Designing a minibinder for a halobacterial copper-binding protein

The target is a plastocyanin/azurin family copper-binding protein from Halobacteria. No binder here has been made or assayed, and all structures and outcomes are computed.

Target sequence: MQKNRRKTLKQIAVVATTLGVAGCSNSADSGTAESENGTAEPGNSGSTNQEESDYTVGMYTDLYNDPVGLHIQPGETVSFKLVSGAHSATAYHPDNENALRRRIPEGAEAWDTGVFGDTGTTREVTFETEGTHDYYCIPHKMVGMVGRIVVGEPGGPAEESENPDMKLPDSQRIVDEDKVTWEDWQSNV

Starting binder: MSREEFFERLDEHYDTLLMIDDEDEAILLIRIFFRMQKERGADVSDEEFDELFRILLEMWREAKR

The binder has 65 residues and three helices. Helices 1 and 2 cover the target's loops, with binder His13, Leu17 and Phe33 against target Met142, and binder Leu29, Ile32 and Met36 against target Val143. Helices 1 and 3 also meet the target's N-terminal stretch around Arg5, Leu9 and Ile12. Each step makes several swaps in the parent, the best design so far.

1. What do R9Q, Y14G and L52N do to the starting design? Arg9 hydrogen-bonds to the backbone of target Pro164, Tyr14 rests on target Arg5, and Leu52 on target Ile12. Prediction: the variant ranks lower and is set aside. The model cannot place it reliably, so its contacts are unknown. Glycine may loosen helix 1, and the other swaps give up a charge and a nonpolar contact.

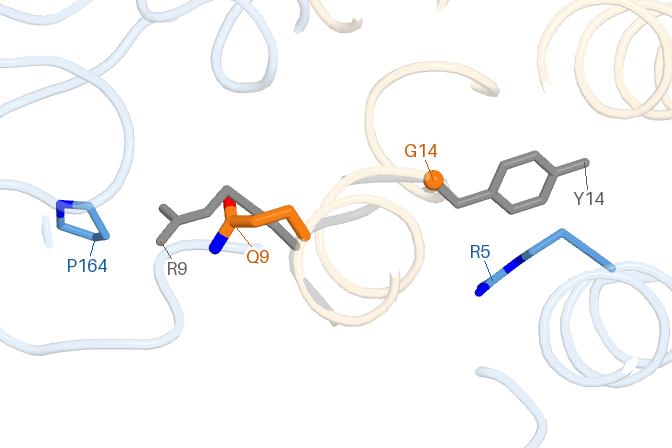
R9Q and Y14G laid onto the parent's pose by target Arg5 and Pro164, with old side chains gray, new ones orange and target residues blue. Here and below, any dashes link polar atoms that lie close in one sampled model; the description keeps to bonds found in a majority of the models.

2. How do E25Q, L29R and I32T fare in helix 2? Glu25 hydrogen-bonds to target His140, Leu29 touches target His140 and Val143, and Ile32 shares that valine. Prediction: a large loss, so the parent stays. No dependable pose emerges. Charged and polar side chains probably make poor cover for the nonpolar valine.

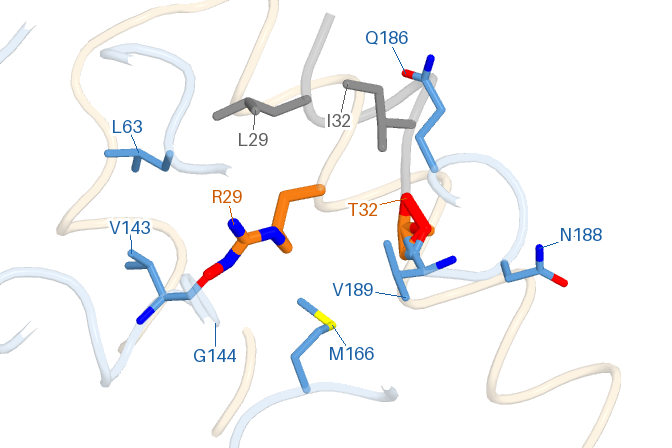
L29R and I32T, with target Leu63, Val143, Gly144 and Met166.

3. What follows from E12Q, Y14H and D15N? Glu12 lies on target Leu100 and forms a salt bridge with target Arg101. Tyr14 packs against target Arg5, with which Asp15 pairs. Prediction: the variant outperforms the parent in silico and replaces it. Gln12 keeps Leu100, His14 and Asn15 have no lasting partner, and the binder shifts, bringing Met19 onto target Pro139. Those two salt bridges appear dispensable, although the contacts do not explain the gain.

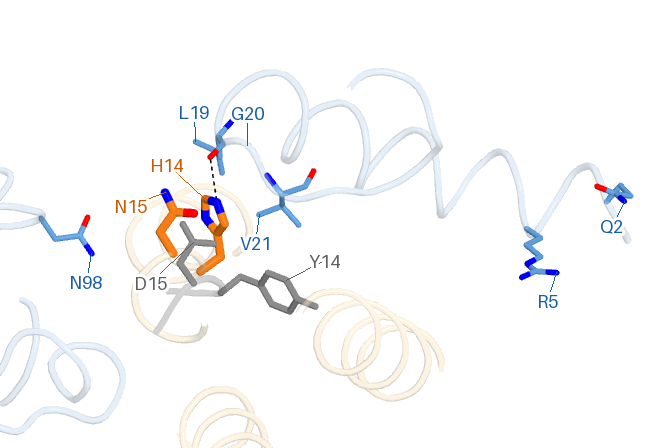
Y14H and D15N, with target Arg5 and Asn98.

4. What happens with the tyrosines of R3Y and L17Y? Arg3 has no regular target contact, while Leu17 sits on target Met142. Prediction: far inferior by the score, and neither swap is kept. Tyr3 packs on target Arg5 and hydrogen-bonds to its backbone, Tyr17 still meets Met142, and binder Leu52 leaves target Ile12. The larger ring at 17 may fit poorly, but its effect is not isolated.

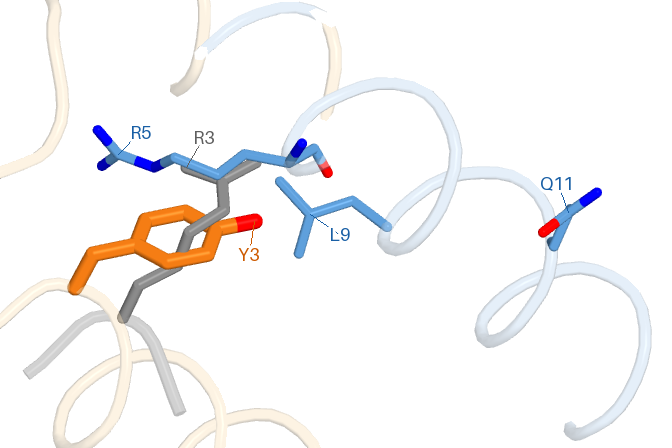
R3Y, with target Arg5, Leu9 and Gln11.

5. How does the parent respond to R9K, Q12M and K64Q? Arg9 bonds to the backbone of target Pro164, Gln12 touches target Leu100, and Lys64 has no stable partner. Prediction: the variant ranks far lower and is dropped. Lys9 and Met12 preserve those contacts, and Gln64 stays free. The pose moves, costing binder Met19 its contact with target Pro139 and binder Leu52 its contact with target Ile12, but the cause of so large a loss is unclear.

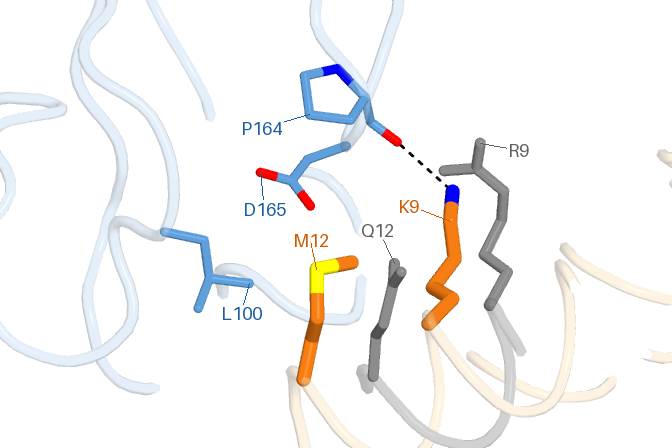
Q12M and R9K, with target Leu100, Pro164 and Asp165.

6. What comes of D11E, H14Y and T16N? Asp11 and His14 make no consistent target contact, and Thr16 only grazes target Asn98, Ile138, Pro139 and Met142. Prediction: about level with the parent, which is retained. Asn16 hydrogen-bonds to Asn98 and the Ile138 backbone and packs on Pro139, while Glu11 and Tyr14 reach target Leu9. Binder Glu25 loses its bond to target His140, and binder His13 leaves target Lys141, so gains and losses may cancel.

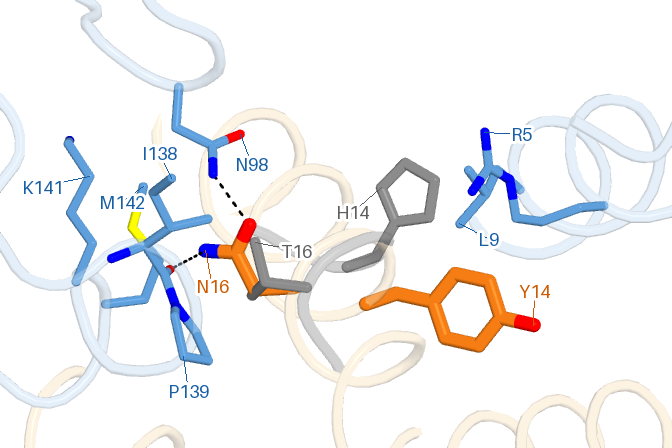
T16N and H14Y, with target Arg5, Leu9, Asn98, Ile138 and Pro139, the old binder laid onto the new pose.

7. What about D11E with H14F and N15D? None of the three old residues holds a steady target contact. Prediction: the variant underperforms in silico, leaving the parent in place. Glu11 and Phe14 find no partner, Asp15 just brushes target Asn98, and binder Met19 slips off target Pro139. An aromatic ring with no target surface to cover may be a cost.

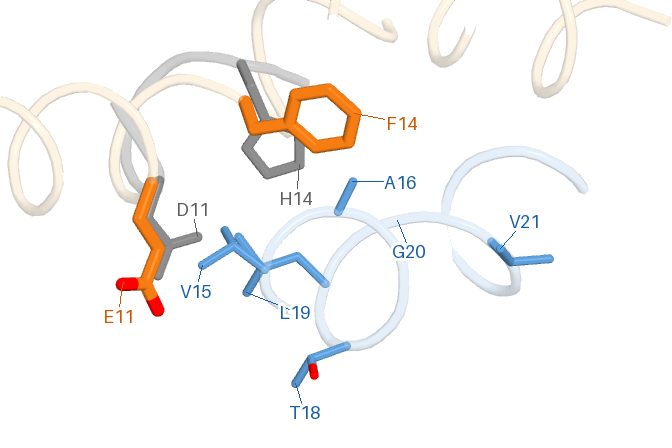
H14F and D11E, with target Val15, Ala16 and Leu19.

8. And if D11E and H14F come with T16S? Of the old residues, only Thr16 meets the target, lightly, around Ile138 and Pro139. Prediction: much less likely to bind, by the model, and not carried forward. Ser16 bonds to the Ile138 backbone and touches Pro139, and Glu11 reaches target Leu9, but binder His13 leaves target Lys141 and binder Leu52 leaves target Ile12. The steeper fall than in step 7 may reflect threonine's missing methyl group, though position 15 differs too.

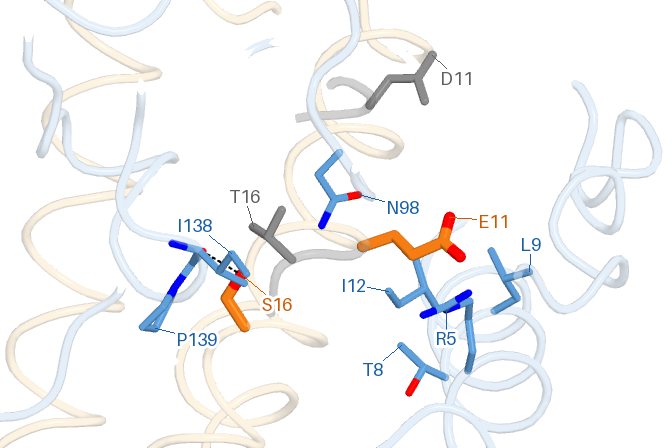
T16S and D11E, with target Leu9, Asn98, Ile138 and Pro139.

9. Where do D11K, L17V and L29F lead? Asp11 lacks a firm partner, Leu17 covers target Met142, and Leu29 lies against target His140 and Val143. Prediction: a large loss, and the parent stands. The binder's placement is uncertain. Valine is shorter than leucine and less suited to a helix, while phenylalanine may crowd the loop.

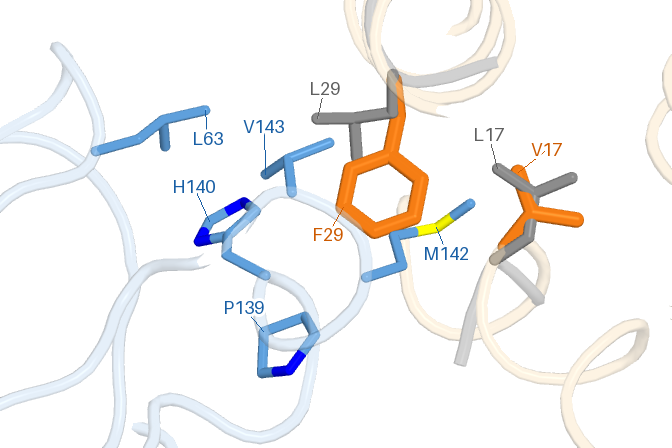
L29F and L17V laid onto the parent's pose, with target His140, Met142 and Val143.

10. What is the effect of R3Q, F33K and L56I? Phe33 presses on target Met142, whereas Arg3 and Leu56 have no persistent target contact. Prediction: far inferior by the score, so all three are discarded. There is no trustworthy pose to inspect. Lys33 is the likeliest culprit, since it puts a charge where a ring covered methionine.

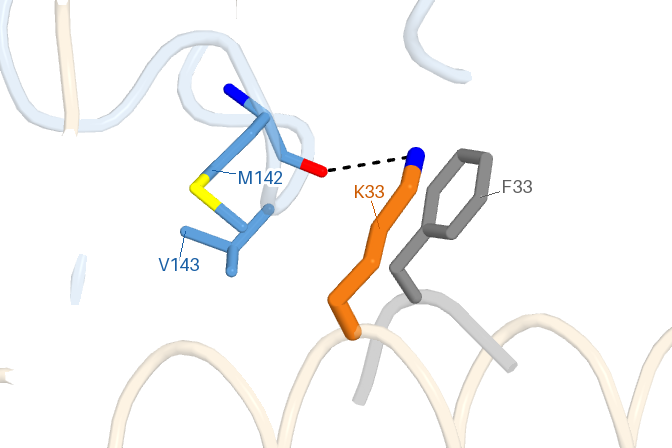
F33K, with target Met142 and Val143.

11. How do H13N, L17M and L29F play out? His13 touches target Lys141 and Met142, Leu17 shares that methionine, and Leu29 meets target His140 and Val143. Prediction: the variant ranks far lower, and the parent is unchanged. Its pose is unresolved. As in step 9, Leu17 is replaced and Phe29 introduced, which casts suspicion on both changes without separating them.

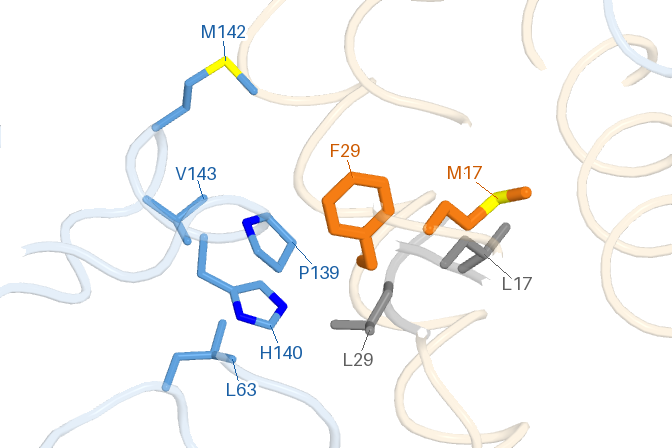
L29F and L17M, with target His140, Met142 and Val143.

12. What do H13F and N15D bring? His13 rests on target Lys141 and Met142, and Asn15 has no regular partner. Prediction: superior by the score, and this becomes the parent. Phe13 packs on Met142 and Asp15 remains free. As the pose adjusts, binder Arg9 also reaches Met142, and binder Phe7 and Leu10 meet target Ala13 and Leu9, respectively. A nonpolar ring plausibly suits methionine better than histidine does, although H13F is not tested alone.

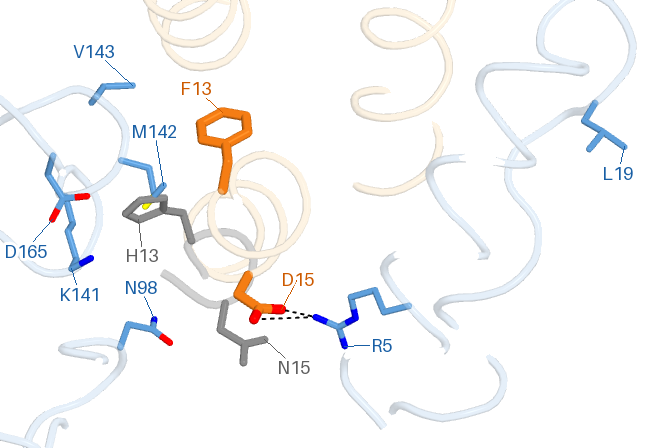
H13F and N15D, with target Asn98, Lys141, Met142 and Asp165.

13. How does this parent take E8D, F13N and L52Q? Glu8 has no lasting target contact, Phe13 covers target Met142, and Leu52 skims target Ala13. Prediction: the variant underperforms badly in silico and is dropped. Asp8 and Gln52 have no steady partners. Asn13 still touches Met142, but the contacts just gained by binder Phe7, Arg9 and Leu10 disappear. A small amide probably covers methionine less well than a ring.

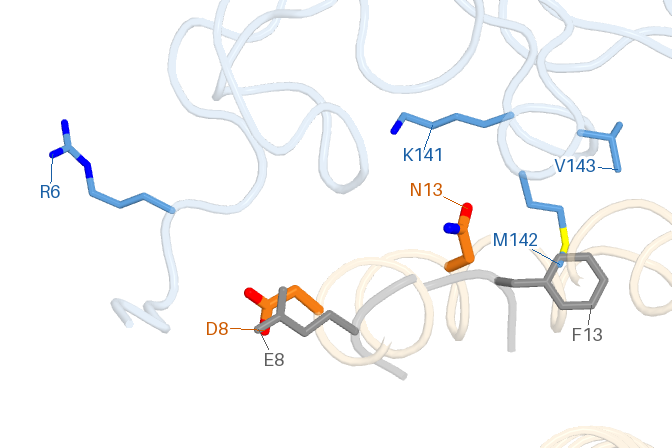
F13N and E8D, with target Arg6, Lys141 and Met142.

14. What results from T16E and M36R? Thr16 now sits on target Pro139, and Met36 spans target Val143 and Met166. Prediction: much less likely to bind, by the model, so the parent remains. Glu16 forms a salt bridge with target Lys141 and bonds to the backbone there and at Met142. Arg36 packs on Val143 and bonds to its backbone, but misses Met166. These bonds may not repay the cost of burying two charges.

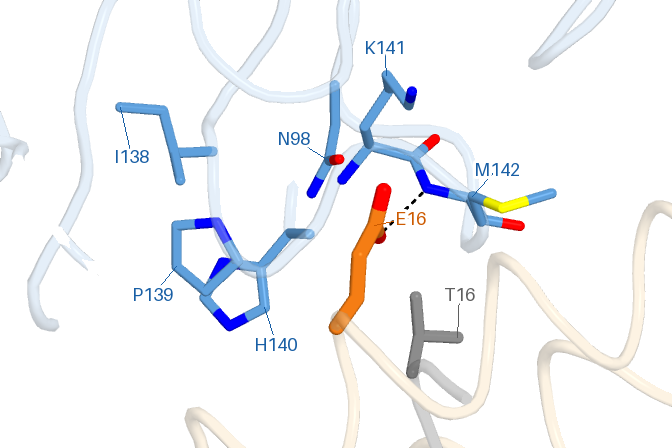
T16E, with target Pro139, Lys141 and Met142.

15. What changes with F13T and E48Q? Phe13 lies against target Met142, and Glu48 has no stable target contact. Prediction: a large loss, and neither swap is adopted. Thr13 keeps touching Met142 and Gln48 reaches target Leu19, but binder Arg9 and Gln12 leave the methionine. As in step 13, a small polar residue seems a poor substitute for the ring.

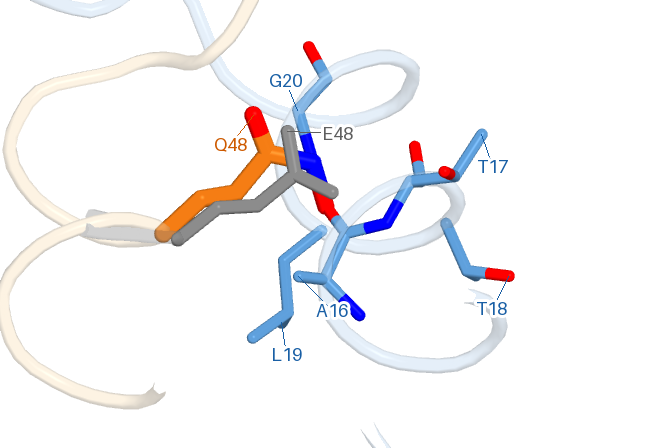
E48Q, with target Ala16, Thr18 and Leu19, the old binder laid onto the new pose.

The best design comes from step 12. It ranks far higher than the start and has a confidently modelled interface. It carries E12Q, Y14H and H13F, with position 15 back to aspartate.

Final binder: MSREEFFERLDQFHDTLLMIDDEDEAILLIRIFFRMQKERGADVSDEEFDELFRILLEMWREAKR

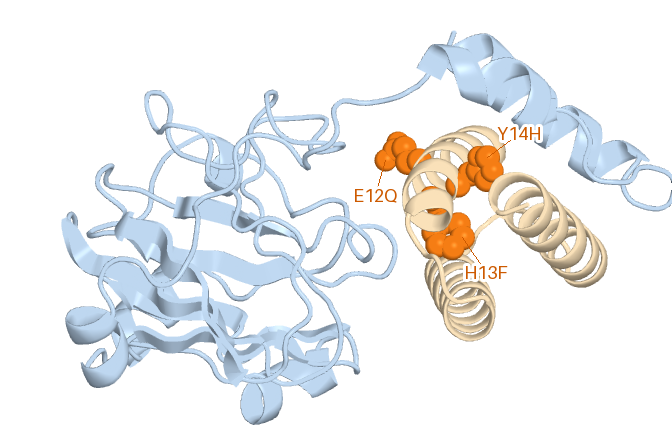
The final complex, with the target pale blue, the binder pale orange and side chains that differ from the start as orange spheres.

The predictions favor nonpolar cover for the target loop from Ile138 to Val143. On the binder, that means phenylalanines at 13 and 33 against target Met142, aliphatic Leu29, Ile32 and Met36 around target Val143, and Thr16 and Met19 at target Pro139. Around this patch, binder Glu25 hydrogen-bonds to target His140, and binder Arg9 and Arg40 reach the backbone of target Pro164 and Asp165. Binder Phe7, Leu10, Ile55 and Met59 add nonpolar contact with the target's N-terminal helix.

Because swaps always come in groups, the cautions are inferences. The predictions favor keeping binder Leu17 and avoiding small polar residues at 13, a ring at 29, and charges at 16, 29, 33 or 36. Extra hydrogen bonds and salt bridges do not by themselves raise predicted binding.